A nanobody interface with a protein adenylyltransferase

The starting design was a 125-residue nanobody seated against a protein adenylyltransferase, with all three CDRs gathered around a short loop and its flanking helices. The structures and binding effects described here were all computed, and none was measured.

Target sequence: MYVIETLRRHGKEIRERFSVRRMGVFGSYARGDQREGSDVDILVEFDKPTFDNFMDLSIYLKDLLGKEVDLVTPNSLSPYIRPMVEKEVVWCG

Starting nanobody: EVQLVESGGRLVRTGGSLRLSCAASGYTSGSNESGWFRQAPGKEREVVAAILLRSGLAWYADSVKGRFTISRDNAKNTVYLQMNSLKPEDTAVYYCARPGDFSYSDDWEKAMAYWGQGTQVTVSS

A model of the two together, with the target as the first chain:
Amino acid sequence: MYVIETLRRHGKEIRERFSVRRMGVFGSYARGDQREGSDVDILVEFDKPTFDNFMDLSIYLKDLLGKEVDLVTPNSLSPYIRPMVEKEVVWCG
Amino acid sequence: EVQLVESGGRLVRTGGSLRLSCAASGYTSGSNESGWFRQAPGKEREVVAAILLRSGLAWYADSVKGRFTISRDNAKNTVYLQMNSLKPEDTAVYYCARPGDFSYSDDWEKAMAYWGQGTQVTVSS
């Protein structure tokens, strides 16, 4: 609950600082069945995908959420897994 | 450099069960995904199952859905394939694989940069 709301609240900063087109949560935090210590699974689409934007966003999100983050892009997902992620993702902006 | 080693393949009877392991070693970079493939004699290699290593989200080919389960133990850097209700048509060499740094090809098998040597599974009637 708080993860998605927190990400939505910071959406403008995230888009502007890291060139994010849109970002969403999938996995246990999207379903609401997360366990203690679960990583936050985040799908991100960048306007300008660079190594620096990816790494800087990962560090920012870990600090913002106080949790480990699994940050992925659609292009890093196979054609088998990608539709499953896209079906369950809760977009934050 | 990633090195993949499959183990667990053997002869089993129809209806039996078997668990395959794929241990990865060396420096790992690139994709958060792994898969199991198989190749029966005289047939094209086919994808069996795929998993996102961090989340555990899994996909299965229709021919094995409900009978096979892919899983991982990230502490051991190992991916498993639990095979239940085995049939003679499951007889094949089973391979684990991982993509390289780029895995956005429509042909996911061609995107696999790291392959194990394979482990033989034989299902007798």
């Amino acid at each position: 609950m708080y993860v998605i709301e927190t990400l939505r609240r910071h959406g403008k900063e995230i888009r502007e600082r890291f060139s994010v087109r849109r970002m969403g949560v999938f996995g246990s935090y999207a379903r609401g069945d997360q366990r203690e210590g679960s990583d936050v699974d985040i799908l991100v689409e960048f306007d300008k995908p660079t190594f620096d934007n990816f790494m800087d966003l990962s560090i920012y999100l870990k600090d913002l959420l106080g949790k480990e983050v699994d940050l992925v892009t659609p292009n890093s997902l196979s054609p088998y897994i990608r539709p499953m992620v896209e079906k369950e993702v809760v977009w934050c902006g | 450099e990633v090195q993949l080693v499959e183990s667990g393949g053997r002869l089993v009877r129809t209806g039996g069960s078997l668990r395959l392991s794929c241990a990865a070693s060396g420096y790992t970079s690139g994709s958060n995904e792994s898969g199991w493939f198989r190749q029966a004699p005289g047939k094209e290699r086919e994808v069996v199952a795929a998993i996102l290593l961090r989340s555990g989200l899994a996909w299965y080919a229709d021919s094995v859905k409900g009978r096979f389960t892919i899983s991982r133990d990230n502490a051991k850097n190992t991916v498993y394939l639990q095979m239940n209700s085995l049939k003679p048509e499951d007889t094949a060499v089973y391979y684990c694989a991982r993509p390289g740094d780029f895995s956005y090809s429509d042909d996911w098998e061609k995107a696999m940069a790291y392959w194990g040597q394979g482990t033989q599974v034989t299902v007798s009637s």

Numbering is sequential along each chain, with no antibody scheme applied. In CDR1, E33 hydrogen-bonded to the backbone and side chain of target S78, and N32 to target D70. In CDR2, A50, L52 and W59 covered a hydrophobic patch formed by target L77, Y80, I81 and M84, while R54 made salt bridges to target D39 and D70. Framework V47 met target Y80, and W108 in CDR3 lay along the target's S78 to Y80 loop.

Trial 1 made S103I+W108Y in CDR3, where S103 grazed target N75 and W108 covered target S78, P79 and Y80. The pair was predicted to be neutral, so the starting design remained the current lead. Both new side chains kept the old contacts, suggesting that a smaller aromatic could cover this loop.

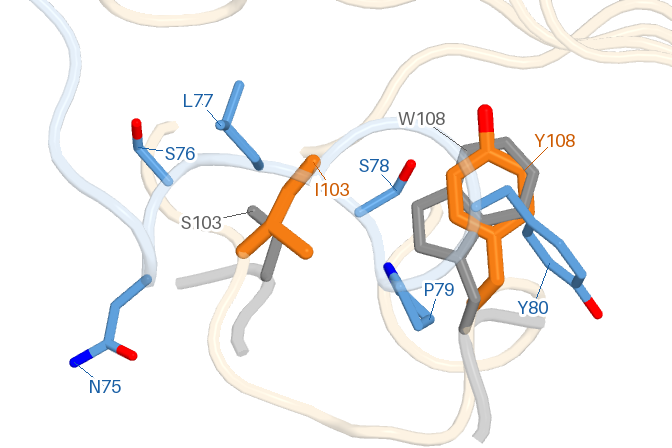
W108Y and S103I beside target N75 to Y80, with old side chains in gray, new ones in orange and target residues in blue. Dashes in these pictures mark polar contacts in a single prediction; a bond that most other predictions lack is treated as absent in the text.

Trial 2 tried R54G+W108Y, replacing the arginine paired with target D39 and D70 and the tryptophan on the target loop. Predicted affinity was higher, and this became the current lead. G54 only brushed target D41 and D70, and Y108 rested on target S78 and Y80. N32 lost its bond to target D70, while L57 gained contact with target V85. Removing the arginine may have let CDR2 settle onto the hydrophobic patch, though neither replacement was tested alone.

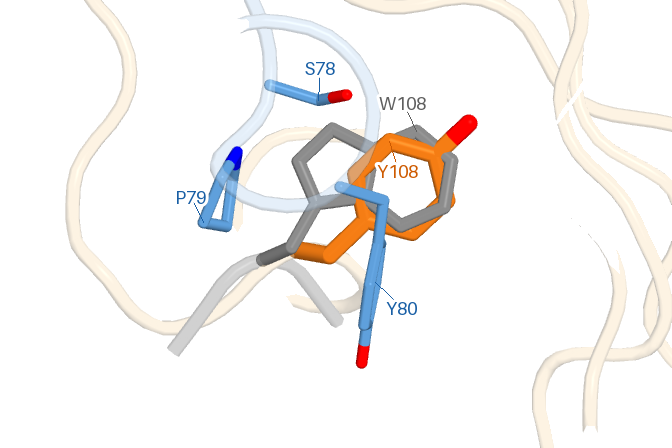
W108Y beside target S78, P79 and Y80.

Trial 3 introduced L52I+L57W in CDR2. L52 sat against target F26, L77 and I81, and L57 against target M84 and V85. The variant ranked far lower than the current lead and could not be placed reliably. Branching near the backbone at 52 or a bulky indole at 57 might have spoiled the fit.

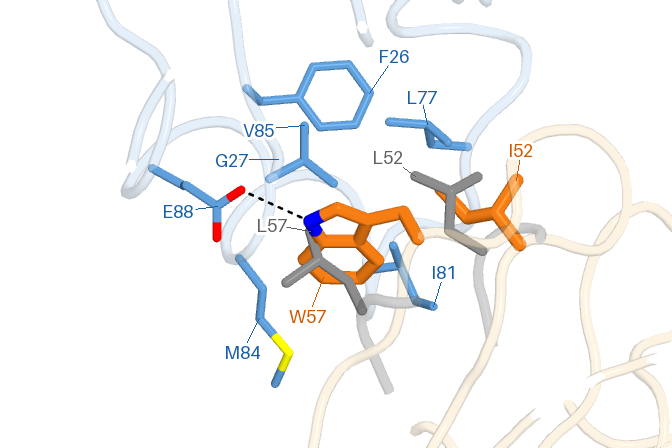
L57W and L52I near target F26, L77, I81, M84 and V85.

Trial 4 made E33I+S55K. E33 hydrogen-bonded to target S78 and touched target I81, while S55 skimmed target F26 and D41. The predicted effect was strongly negative, and no dependable binding mode emerged. Isoleucine's side chain cannot accept the glutamate's hydrogen bonds, a plausible cause, although the lysine may have contributed.

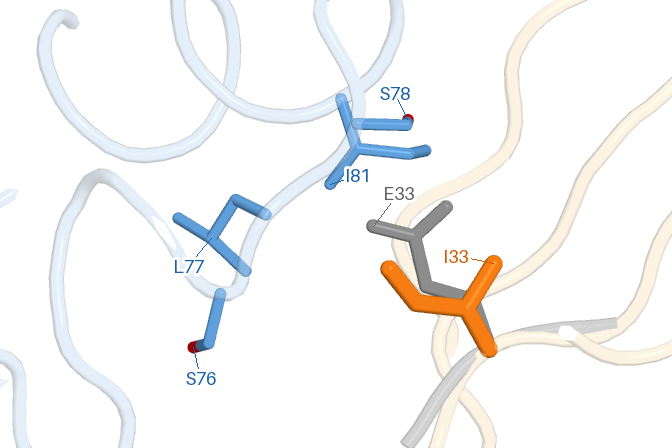
E33I laid onto the earlier design's pose, near target S76, L77, S78 and I81.

In trial 5, N32L+Y108H replaced an asparagine now hydrogen-bonded to target S76 and the tyrosine on target S78 and Y80. It scored below the current lead. L32 made only glancing contact with target V72 and S76, whereas H108 covered target S78 to Y80. The lost hydrogen bond or the smaller, more polar ring could have been responsible.

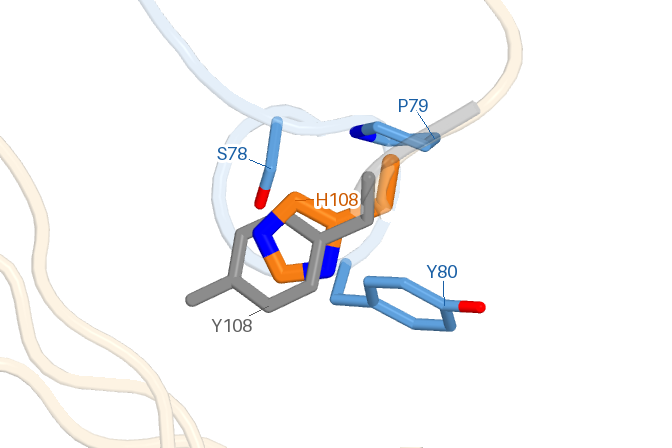
Y108H beside target S78, P79 and Y80.

Trial 6 combined L52R+G54A, changing the leucine on target F26, L77 and I81 and the glycine near target D41 and D70. It was predicted to be deleterious. R52 formed a salt bridge to target D70 and kept target L77 and I81 but left target F26, and A54 touched target D70. The new charge pair perhaps failed to repay the cost of drawing arginine out of water.

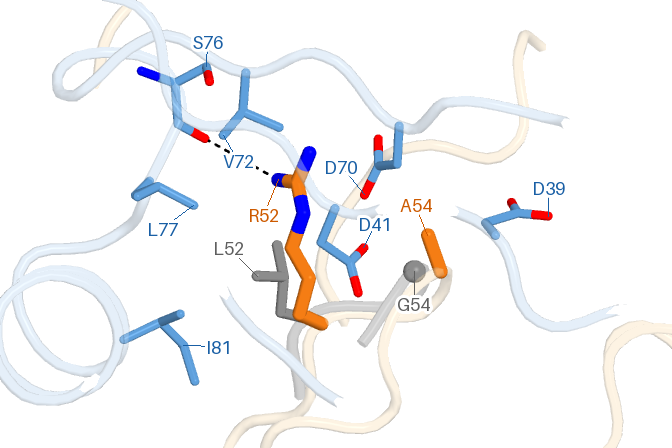
L52R and G54A near target D41, D70, L77 and I81.

Trial 7 tested G54A+L57N, at the same glycine and at the leucine on target M84 and V85. Predicted affinity was essentially unchanged, and the current lead stayed. A54 again met target D70, while N57 kept target V85 and hydrogen-bonded to target E88. That bond may have offset the loss of contact with target M84.

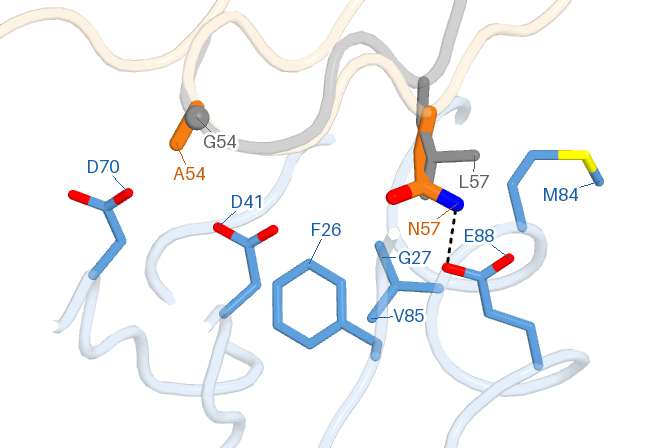
L57N and G54A near target D70, M84, V85 and E88.

Trial 8 made L52V+L57V+W59L. The two leucines spanned target F26, L77, I81, M84 and V85, and W59 lay on target Y80 and M84. The variant scored far below the current lead, with no trustworthy placement. Shrinking all three side chains probably left too little surface to cover the patch.

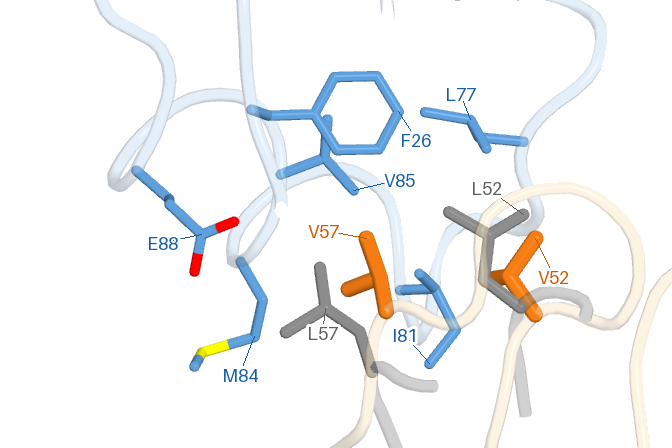
L52V and L57V near target F26, L77, I81, M84 and V85.

Trial 9 introduced Y104F+A111S in CDR3. Y104 shared a backbone hydrogen bond with target N75 and lay along target S76 to S78, while A111 had no persistent contact. The predicted effect was positive, and both replacements entered the current lead. F104 kept those interactions and, along with Y108, reached target P79. S111 stayed off the target. Losing the hydroxyl may have let the ring sit closer to the proline, although an indirect effect of S111 remained possible.

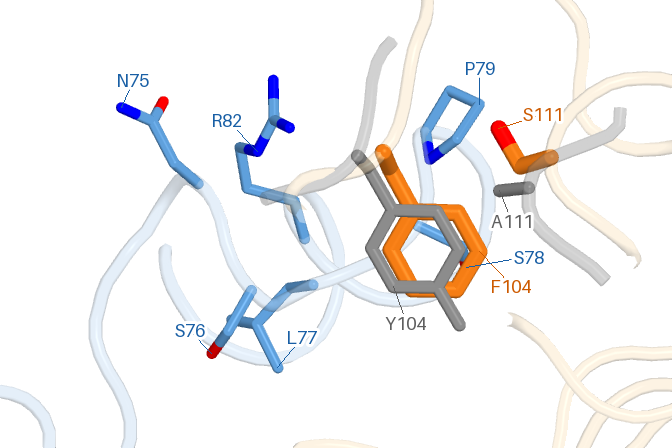
Y104F and A111S with target N75 to P79 and R82.

Trial 10 tried L52K+G54H, again at the leucine on target F26, L77 and I81 and the glycine near target D70. It ranked lower. K52 retained the leucine's contacts and added a salt bridge to target D70, which H54 also touched, but N32 lost its bond to target S76. As with arginine, partly burying a charge at 52 may have cost more than it returned.

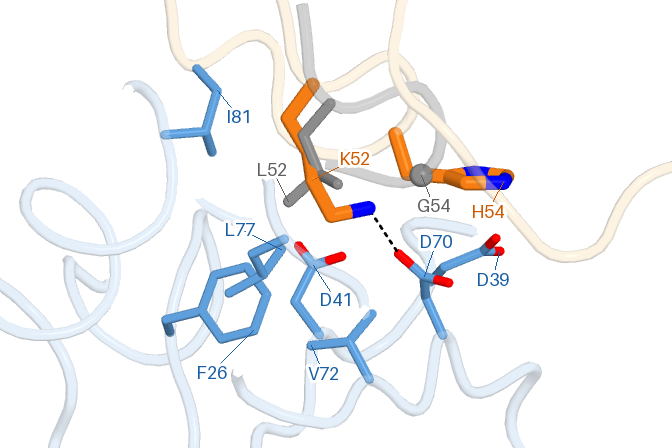
L52K and G54H near target F26, D70, L77 and I81.

In trial 11, L57V+F104L altered the leucine on target M84 and V85 and the phenylalanine running along target N75 to P79. It ranked about level with the current lead and was not kept. L104 held only target L77 and S78, losing the backbone bond, while V57 and S55 gained target F26 and A50 gained target I81. Closer CDR2 packing may have balanced a looser CDR3.

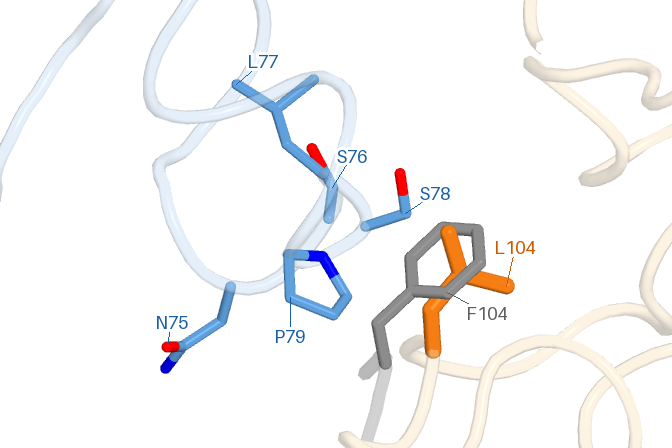
F104L alongside target N75 to P79.

Trial 12 made S31N+L52H+S103Y. S31 had no lasting contact, L52 lay on target F26, L77 and I81, and S103 touched target N75. The combination was predicted to be beneficial and became the current lead. N31 grazed target S76, H52 kept target F26 and I81, and Y103 rested on target N75. S55 and L57 gained target F26 and E88, respectively, although N32 lost its bond to target S76. A polar, usually uncharged histidine may suit this boundary between hydrophobic and acidic surfaces, but its contribution could not be separated from the others.

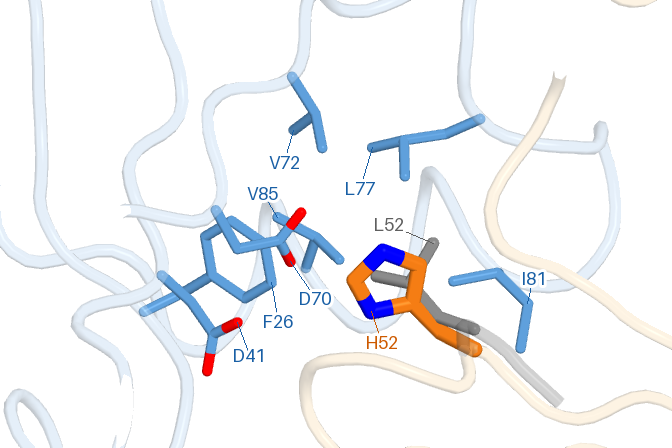
L52H among target F26, D41, D70, L77 and I81.

Trial 13 restored three starting residues with H52L+F104Y+Y108W. H52 had contacted target F26 and I81, F104 target N75 to P79, and Y108 target S78 and Y80. Predicted affinity was much lower. L52 regained target L77, and W108 touched target P79 as Y104 left it. Elsewhere, S55, L57 and F102 lost target F26, E88 and S76, respectively. With gains as well as losses, the contacts did not explain so large a drop.

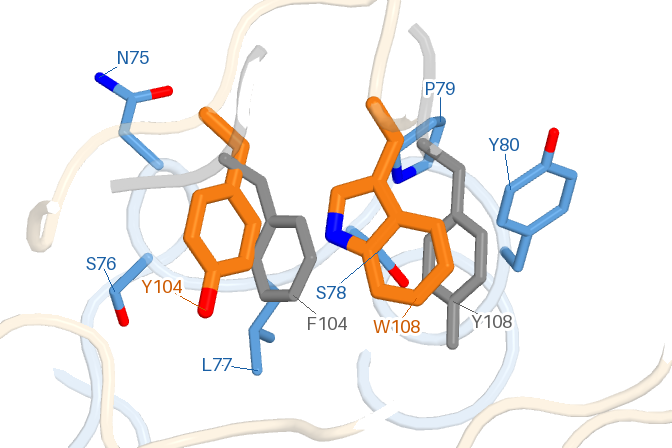
F104Y and Y108W alongside target N75 to Y80.

Trial 14 tested I51L+Y108K, where I51 scarcely reached target I81 and Y108 lay against target S78 and Y80. It was predicted to be strongly deleterious. L51 remained peripheral, but K108 left the loop and merely brushed target N75. F104 lost its backbone bond to target N75, and F102 came off target F54. A ring at 108 may therefore help seat the rest of CDR3.

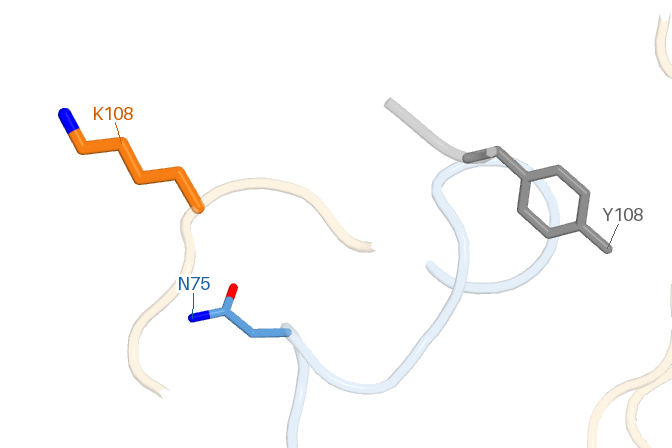
Y108K near target N75, with the old binder laid onto the new pose.

Trial 15 introduced N31D+Y108F, changing the asparagine that grazed target S76 and the tyrosine on target S78 and Y80. The predicted effect was negative. D31 had no stable contact, and F108 kept the tyrosine's partners, but L57 lost target M84 and F104 lost target P79. Either the added charge or the missing hydroxyl might have shifted the nanobody.

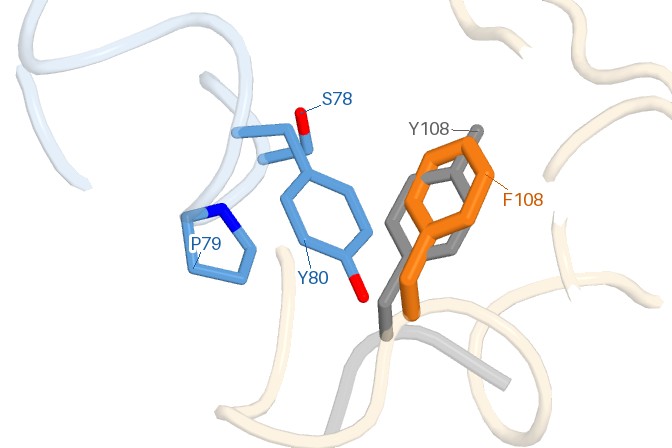
Y108F beside target S78, P79 and Y80.

Trial 16 made H52L+G54R+F104Y. H52 sat on target F26 and I81, G54 near target D41 and D70, and F104 along target N75 to P79. The variant ranked far lower. R54 recovered its salt bridges to target D39 and D70 and bonded to the backbone of target V69. However, Y104 retained only target L77 and S78, and F102 lost target F54 and S76. Engaging the acidic patch may have pulled CDR3 away, though the other two replacements also accompanied the large drop in trial 13.

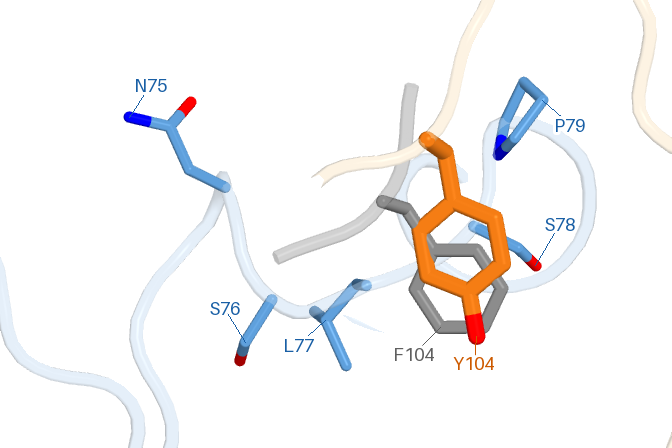
F104Y alongside target N75 to P79.

In trial 17, H52I+F102V+D106W replaced the histidine on target F26 and I81, the phenylalanine on target F54 and S76, and an aspartate at the edge of target P79. It scored far below the current lead and yielded no convincing complex. Losing either ring or adding a large one at 106 could have disrupted the fit.

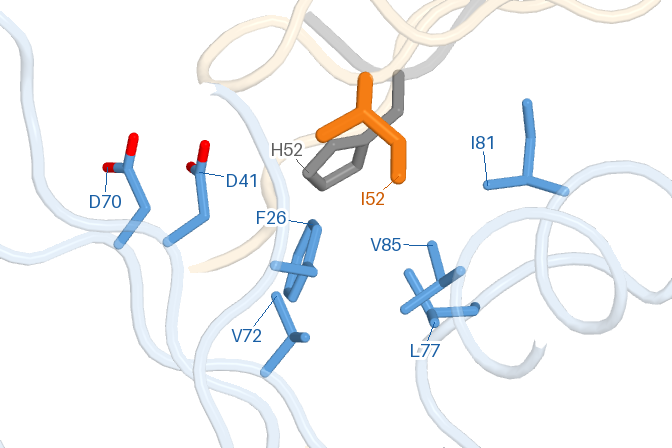
H52I among target F26, D70, L77 and I81.

Trial 18 tried E33D+Y103W, at the glutamate bonded to target S78 and the tyrosine on target N75. Predicted affinity was lower. D33 still bonded to the side chain of target S78 but lost its backbone and the contact with target I81, while W103 spread over target T73, N75 and S76. Aspartate was probably too short to do the glutamate's whole job.

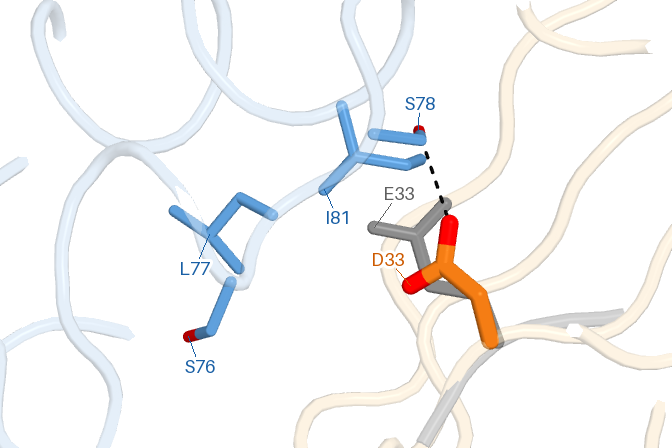
E33D near target S76, L77, S78 and I81.

The best design overall came from trial 12. It carried S31N+L52H+R54G+S103Y+Y104F+W108Y+A111S and ranked far higher than the start, with a confidently predicted interface.

Final nanobody: EVQLVESGGRLVRTGGSLRLSCAASGYTSGNNESGWFRQAPGKEREVVAAIHLGSGLAWYADSVKGRFTISRDNAKNTVYLQMNSLKPEDTAVYYCARPGDFYFSDDYEKSMAYWGQGTQVTVSS

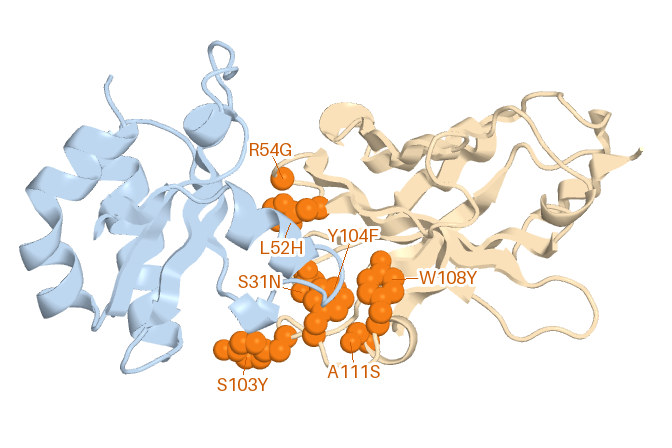
The whole final complex, with the target in pale blue, the binder in pale orange and side chains that differ from the start as orange spheres.

Against this target, the predictions favored close coverage of its N75 to Y80 segment and the adjoining hydrophobic patch. They preferred glutamate at binder position 33, long enough to reach both the backbone and side chain of target S78. In CDR3 they favored aromatics: F102 on target F54 and S76, Y103 on target N75, F104 bonding through its backbone to target N75 and reaching target P79, and Y108 on target S78 and Y80. In CDR2, the favored arrangement had histidine at 52 against target F26 and I81, a small residue at 54, and W59 joining framework V47 on target Y80. Position 57, facing target M84, V85 and E88, tolerated leucine, valine or asparagine.

Because replacements always came in groups, the cautions are inferences. The predictions disfavored variants with a positive charge or a beta-branched residue at 52, a shorter or nonpolar residue at 33, lysine at 108, or a broadly trimmed CDR2. Salt bridges to the target's D39 and D70 looked chemically attractive, but every variant that added one ranked lower than the lead it came from.